Minibinder design against a rosid MD-2-related lipid-recognition protein

The site on this target, an MD-2-related lipid-recognition domain-containing protein from rosids, posed a largely nonpolar problem. Its strands and loops presented aromatic rings, prolines and aliphatic side chains, with little charge to guide a partner. A helical minibinder of 93 residues had to cover this uneven, oily surface while accommodating the polar backbone exposed within it. All structures and binding effects described here came from computation, and none was measured.

Target sequence: MSRFFLAISCFLCISTIVRATDIKYCNDNAQYQVKVQGVDISPYPIARGEQVTFSLASNTDNVISKGKLVIEVSYFGWHIHSETHDLCDETNCPVAIGDFSVAHSQVMPGYTPPGPYSLKMKMLDGHKELTCIKFSFDIGFGSSVADM

Starting binder sequence: SEEAAKEFLRNIVRPQARNARGDEELYERVLRTGEALIENPTLENAREFREALLALREHVQRPEMEEERPLAERMLATMLRYLEEVREVLERQ

This is the structural model for those sequences.
Amino acid sequence: MSRFFLAISCFLCISTIVRATDIKYCNDNAQYQVKVQGVDISPYPIARGEQVTFSLASNTDNVISKGKLVIEVSYFGWHIHSETHDLCDETNCPVAIGDFSVAHSQVMPGYTPPGPYSLKMKMLDGHKELTCIKFSFDIGFGSSVADM
Amino acid sequence: SEEAAKEFLRNIVRPQARNARGDEELYERVLRTGEALIENPTLENAREFREALLALREHVQRPEMEEERPLAERMLATMLRYLEEVREVLERQ
């Protein structure tokens, strides 16, 4: 058996599980210059103490040269956390008109309780809201080690 | 971090502690015992937090809690089950 076939088999076996999830816009009537087709969550299921990446398949009507990515987290509908990041750290600025990707990675804290979570992600350029989306995911019971 | 975990707990507990219901001490007990467990993860502190959660679960069965009950029961059941996982980890240490 050739080493080439073994490498192909190992590559297919180590593919991470990705969950594509639908989004909703924060305001369905808004004319957002950035459109988001969906969010990929990788790896899925999300494990406490390990890195997770949220990838937004996006399209823009205007060049993006600066901005902020604001992430607001809710648990059972209660706001629990907010983060603000430089948008150009999460994508390659300047972003030309057309398709682009925004990816945010973080380590899921070991104390993260199981249950339903929702994220609101806003892309801002000053006062201008380039987009605002919402989506949901669950953290399961019995995941690997929680650091208490 | 420890402070992040406490803020998570506060952001869950405080909105539920509605002023007009006369039940603030039950929610303060949940907050106090939960913060103690976060600060010092011991079996005794896990037991104290569990007892506070059970008292709150009994409280939400009262007729005046009818509107809040479905969400509160689901959240409390989830947290109690998670606390059992925490207890098991603590026992192995």

The starting model met the target with two helices. On binder helix 1, A4 and A5 lay against target Y111, F8 sat among target Y75, I80, P113 and Y117, and N11, I12 and Q16 reached target I80, Y75 and W78, respectively. On binder helix 4, L71, R74 and M75 gathered around target F76 and W78, while T78, R81, Y82 and E85 covered the target loops bearing P114 and F141. Each round altered the parent, meaning the best design up to that point, and was judged against it. All substitutions were in the binder.

Round 1. Y82V replaced a helix 4 tyrosine that rested on target P113 and P114 and hydrogen-bonded to the backbone of target Y111. For Y82V, predicted binding to the target was far lower. The variant could not be placed reliably, so its contacts were unknown. Valine has neither a flat ring to lay against prolines nor a hydroxyl to reach the backbone, and either loss may have mattered. The parent was kept.

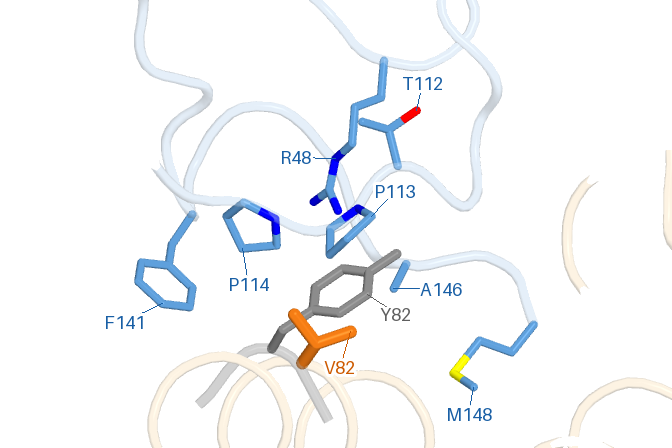
Y82V near target P113, P114 and F141, with the old side chain in gray, the new one in orange and target residues in blue. Here and below, any dashes link polar atoms that lie close in one sampled model; the text goes by what most predictions agree on, which may be fewer bonds.

Round 2. R74Q/V86S changed two helix 4 residues: R74 leaned on target F76, and V86 had no consistent partner. After R74Q/V86S, the modelled affinity was lower. Binder Q74 only grazed target F76, and S86 made no lasting contact. The shorter glutamine probably covered the ring less well than arginine had, although serine could also have weakened the helix, and the two effects were not separated. Neither substitution was retained.

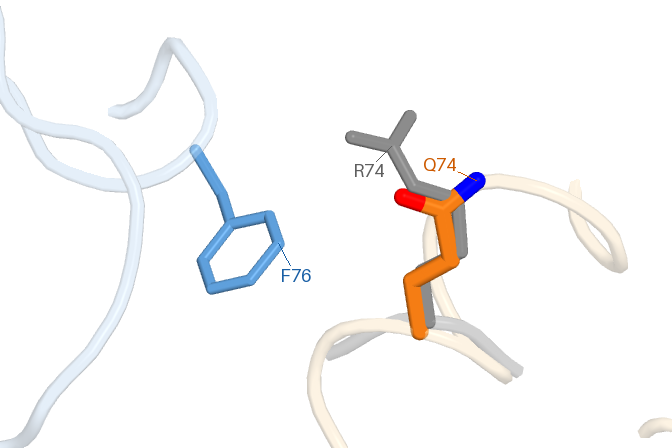
R74Q on binder helix 4, shown with target F76.

Round 3. P41Y/Y82I paired a change at a loop proline that had no regular target contact with replacement of the tyrosine that met target Y111, P113 and P114. Checked in silico, the pair looked like a large downgrade. No trustworthy bound arrangement emerged. Isoleucine, like valine, is branched near the backbone and lacks a ring, so position 82 was the likelier cause, though P41Y could have contributed. The starting design remained the parent.

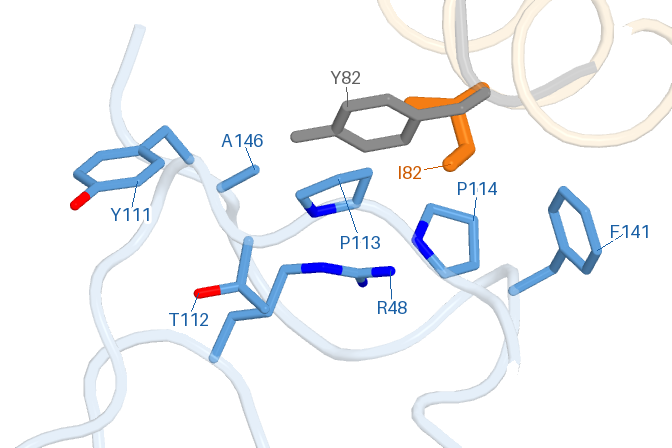
Y82I, with the variant overlaid on the parent's pose, near target Y111, P113, P114 and F141.

Round 4. Y82L put leucine in place of the same tyrosine, again removing the ring from target P113 and P114 and the hydrogen bond to target Y111. For Y82L, computed binding was much weaker. The model settled on no dependable placement. Leucine is hydrophobic and well suited to helices, which suggested that these properties were not enough at this position. The substitution was dropped.

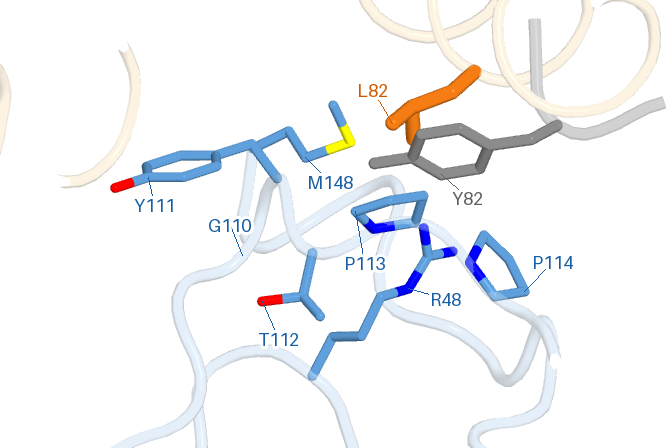
Y82L beside the target loop running from G110 to P114.

Round 5. V89A shortened a residue near the end of helix 4 that only brushed target A146. After V89A, the predicted affinity was higher. Binder A89 now sat against target V145. The smaller side chain may have let this end of the helix settle closer to the target loop, and alanine's preference for helices may also have helped. The V89A design became the parent.

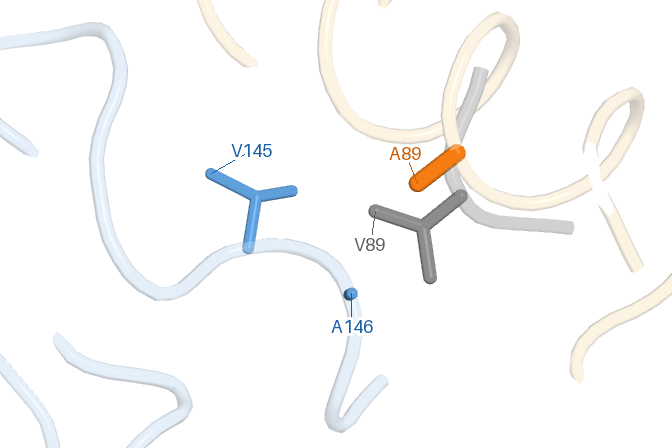
V89A, shown with target V145 and A146.

Round 6. Q16G removed the helix 1 side chain that lay against target W78. In silico, this looked like a major step down in binding. Binder G16 had no persistent contact with the target. In this parent, with proline just before it at position 15, glycine probably left the indole less covered and added flexibility to an already imperfect helical turn. The parent kept Q16.

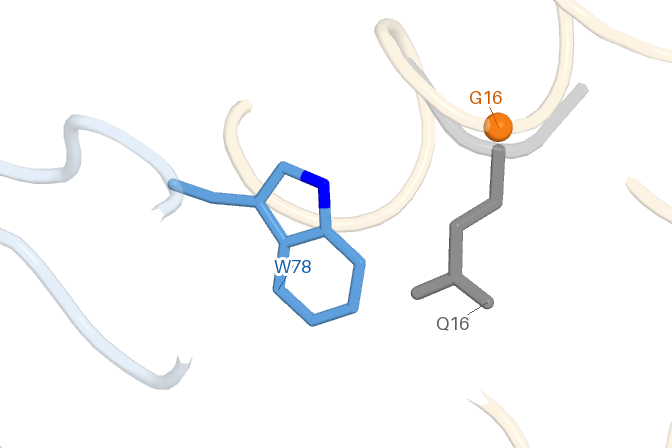
Q16G on binder helix 1, shown with target W78.

Round 7. E85L exchanged a helix 4 glutamate that lay along target F141 and hydrogen-bonded to the backbone of target G142. For E85L, binding was predicted to be far lower. The complex was too uncertain for new contacts to be read. Leucine could in principle cover a phenyl ring, but its side chain cannot accept a hydrogen bond, so the polar link probably helped hold the target loop against the helix. The change was discarded.

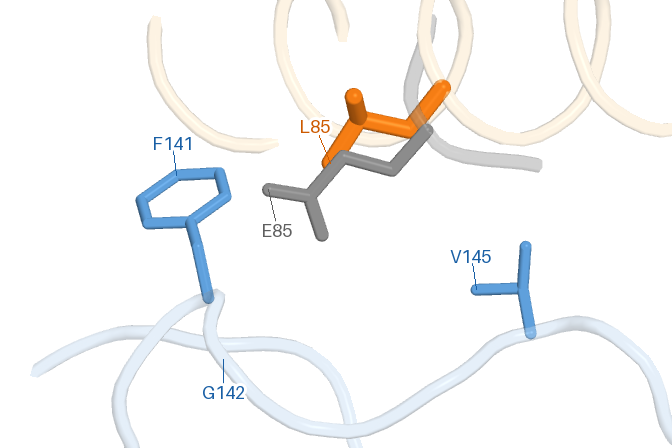
E85L near target F141, G142 and V145.

Round 8. R74F/Y82G altered the arginine beside target F76 and the tyrosine that, in this parent, touched target P113, P114 and V145 and bonded to the Y111 backbone. After R74F/Y82G, the computed affinity was much lower. Neither new residue could be located on the target with confidence. Given the earlier results at position 82, removing that side chain was a plausible cause, and the effect of R74F alone remained unknown. The parent was unchanged.

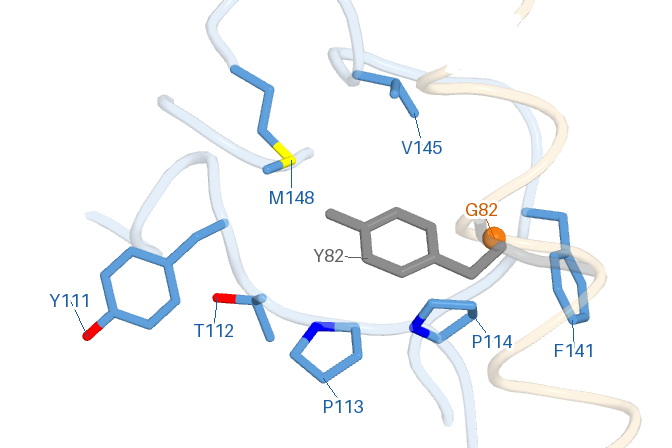
Y82G, with the variant superimposed on the parent's pose, near target Y111, P113, P114 and V145.

Round 9. M75F introduced a ring on helix 4 where methionine had contacted target F76 and W78. Checked computationally, it looked like a binder upgrade. Binder F75 kept both partners and also reached target Y75. A broad, rigid phenyl group probably filled this aromatic cluster more completely than the slender, flexible methionine. M75F was carried forward with V89A.

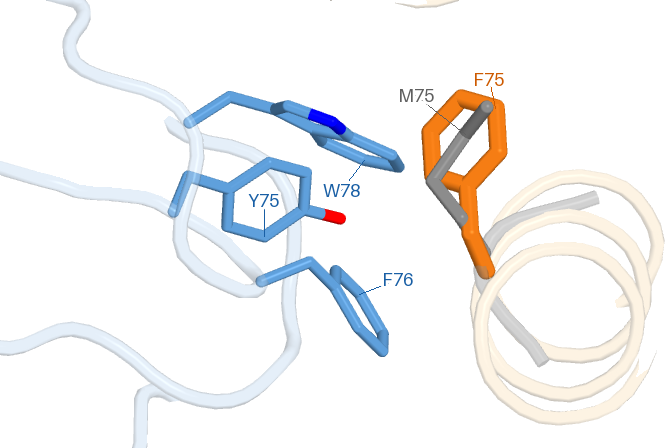
Binder substitution M75F among target Y75, F76 and W78.

Round 10. Q16N shortened the glutamine on target W78 by one methylene while keeping its amide. For Q16N, modelled binding was lower. Binder N16 scarcely reached the indole. With binder P15 still in place, side-chain length seemed to matter here, and asparagine's weaker helix preference may have added to the cost. The substitution was not kept.

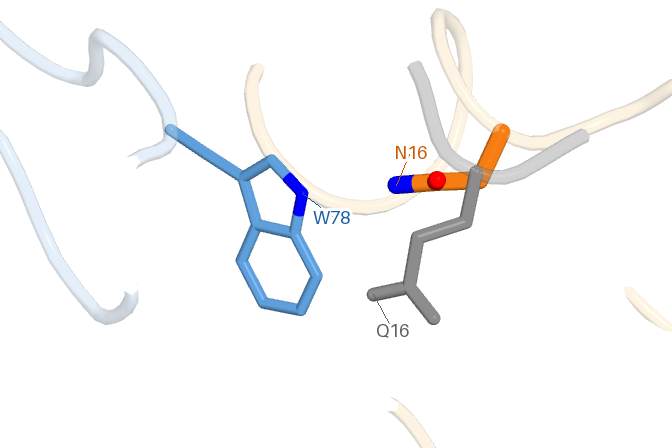
Q16N beside target W78.

Round 11. Y82L was tried in the parent carrying M75F/V89A, where the tyrosine lay on target P113 and P114 but did not show its earlier hydrogen bond. After Y82L, the expected affinity was far lower. Once more, no reliable binding geometry was found. Since the penalty appeared even without that hydrogen bond to lose, the fit of the ring against the prolines was probably important in itself. Y82 stayed.

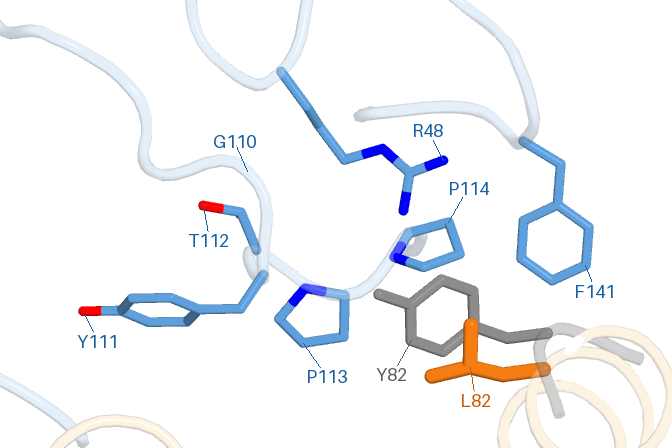
Y82L in the M75F/V89A background, near target Y111, P113, P114 and F141.

Round 12. V86I slightly enlarged a helix 4 residue that by now touched target V145. The in silico comparison looked like a wash. Binder I86 contacted target M148 instead, apparently trading one nonpolar contact for another of similar worth. The parent retained V86.

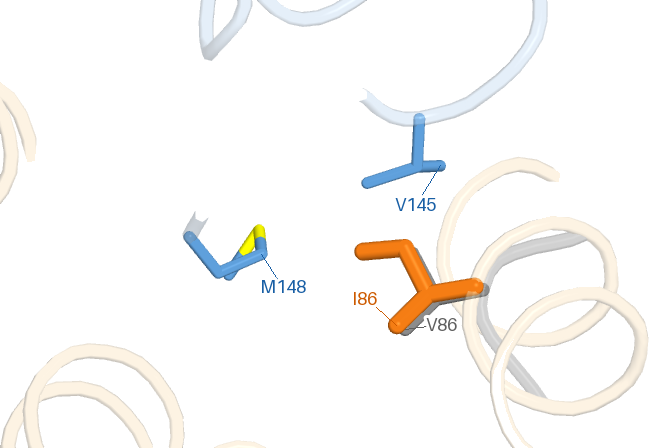
V86I, shown with target V145 and M148.

Round 13. P15F placed a large aromatic side chain in helix 1, where proline had rested against target W78. For P15F, predicted binding was lower. Binder F15 touched target W78 and I80, and contacts shifted along the helix. Binder F8 left target Y75 and gained H81, binder L9 gained target Y111 and P113, and binder A4 and I12 lost target Y111 and W78, respectively. This mixture of gains and losses did not clearly explain the result, though the bulky ring may have seated the helix less comfortably. P15F was set aside.

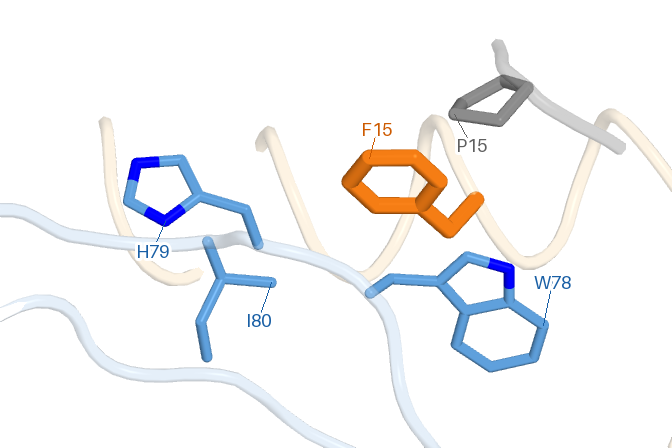
P15F near target W78, H79 and I80, with the parent binder overlaid on the new pose.

Round 14. I12V/Q93L trimmed a helix 1 isoleucine that touched target Y75 and W78 and replaced the terminal glutamine, which had no stable target contact. After I12V/Q93L, the modelled affinity was about the same. Binder V12 kept target W78 but lost Y75, and L93 stayed unengaged. The lost contact seemed to be worth little in this parent, unless the two substitutions offset each other. Neither was adopted.

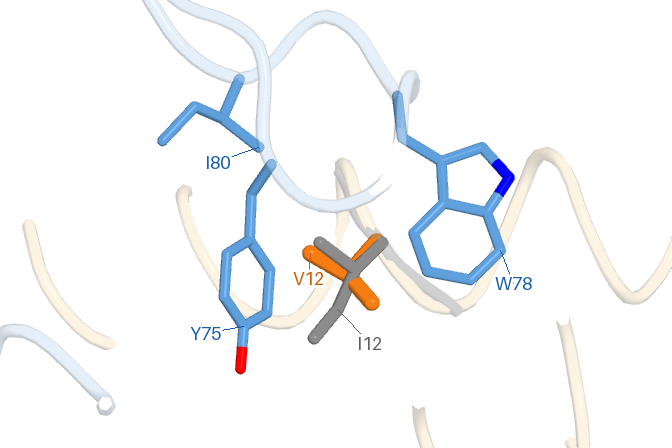
I12V near target Y75, W78 and I80.

Round 15. P15A/Q16G changed adjacent helix 1 residues that both lay against target W78. Checked in silico, the pair looked like an upgrade. Binder A15 maintained contact with the indole, while G16 only skimmed it. Binder L9 gained target Y111 and P113, binder F8 gained target H81 but lost Y75 and Y111, and binder A4 also lost target Y111. Much of this shift had accompanied P15F too, so it could not alone explain the gain. Alanine restores the backbone NH that proline lacks without adding phenylalanine's bulk, and it may have allowed a more regular, closer-fitting helix that no longer needed a long side chain at position 16. However, P15A was never tested alone, and M75F had also arrived since Q16G was tried in round 6. Both substitutions entered the parent.

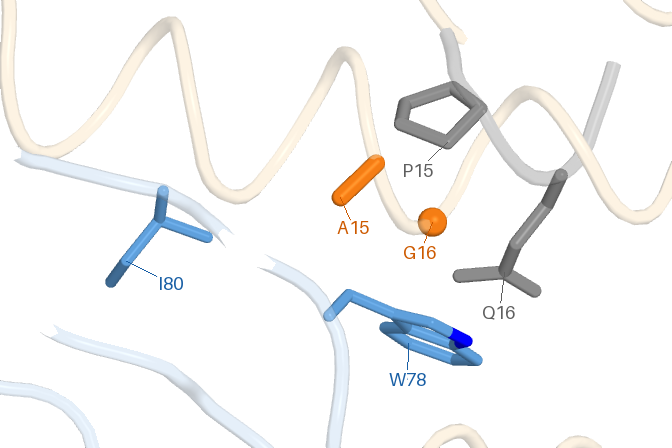
P15A/Q16G, shown with target W78 and I80.

Round 16. N11W replaced a helix 1 asparagine that both lay against target I80 and hydrogen-bonded to its backbone. For N11W, computed binding was lower. Binder W11 still touched target I80, but the hydrogen bond was gone. A larger nonpolar surface apparently did not make up for leaving the strand's backbone without its polar partner. The parent kept N11.

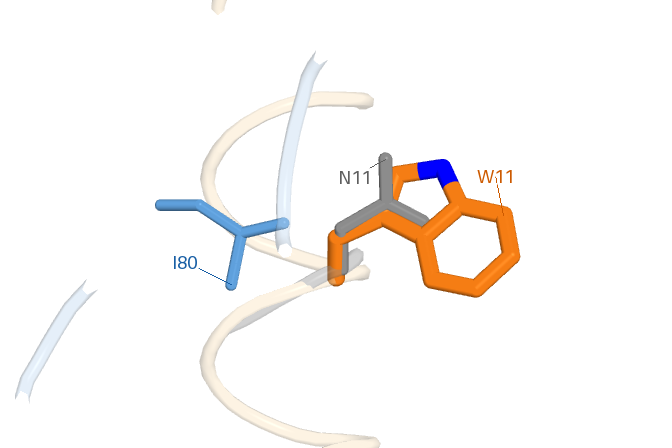
N11W beside target I80.

The best design overall came from round 15 and carried P15A/Q16G/M75F/V89A. It was predicted to bind far better than the starting design, and its interface was modelled with confidence.

Final binder sequence: SEEAAKEFLRNIVRAGARNARGDEELYERVLRTGEALIENPTLENAREFREALLALREHVQRPEMEEERPLAERFLATMLRYLEEVREALERQ

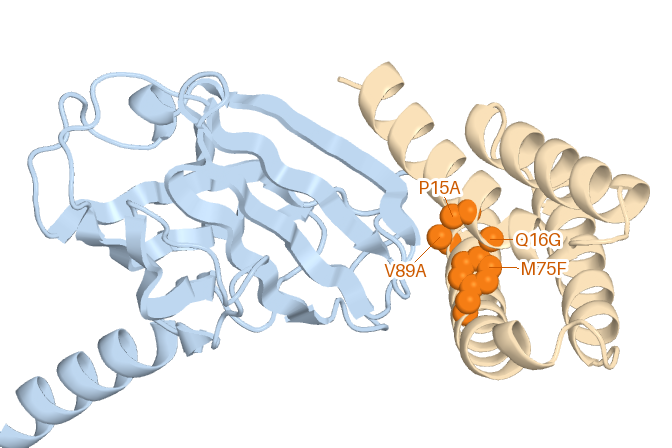
The whole final complex, with the target in pale blue, the binder in pale orange and the side chains that differ from the start as orange spheres.

Taken together, the predictions favored aromatic rings against the target's rings and polar side chains against its exposed backbone. On binder helix 4, that meant tyrosine at 82, lying on target P113 and P114 and bonding to the Y111 backbone, and phenylalanine at 75, among target Y75, F76 and W78. It also meant glutamate at 85, which met target F141 and G142 and, in the final model, formed a salt bridge with target R48. Binder L71, T78 and R81 completed this face but were never varied. Near the end of the helix, alanine was preferred to valine at 89, while valine and isoleucine served about equally at 86.

On binder helix 1, the predictions favored asparagine at 11 for the backbone of target I80, and the small A15/G16 pair beside target W78, which binder N19 also touched in the final model. Binder A5, F8, L9 and I12 supplied the surrounding nonpolar cover. The predictions argued against aliphatic residues at 82, hydrophobic replacements for the hydrogen-bonding residues at 11 and 85, a bulky ring at 15, and shortening Q16 while P15 remained.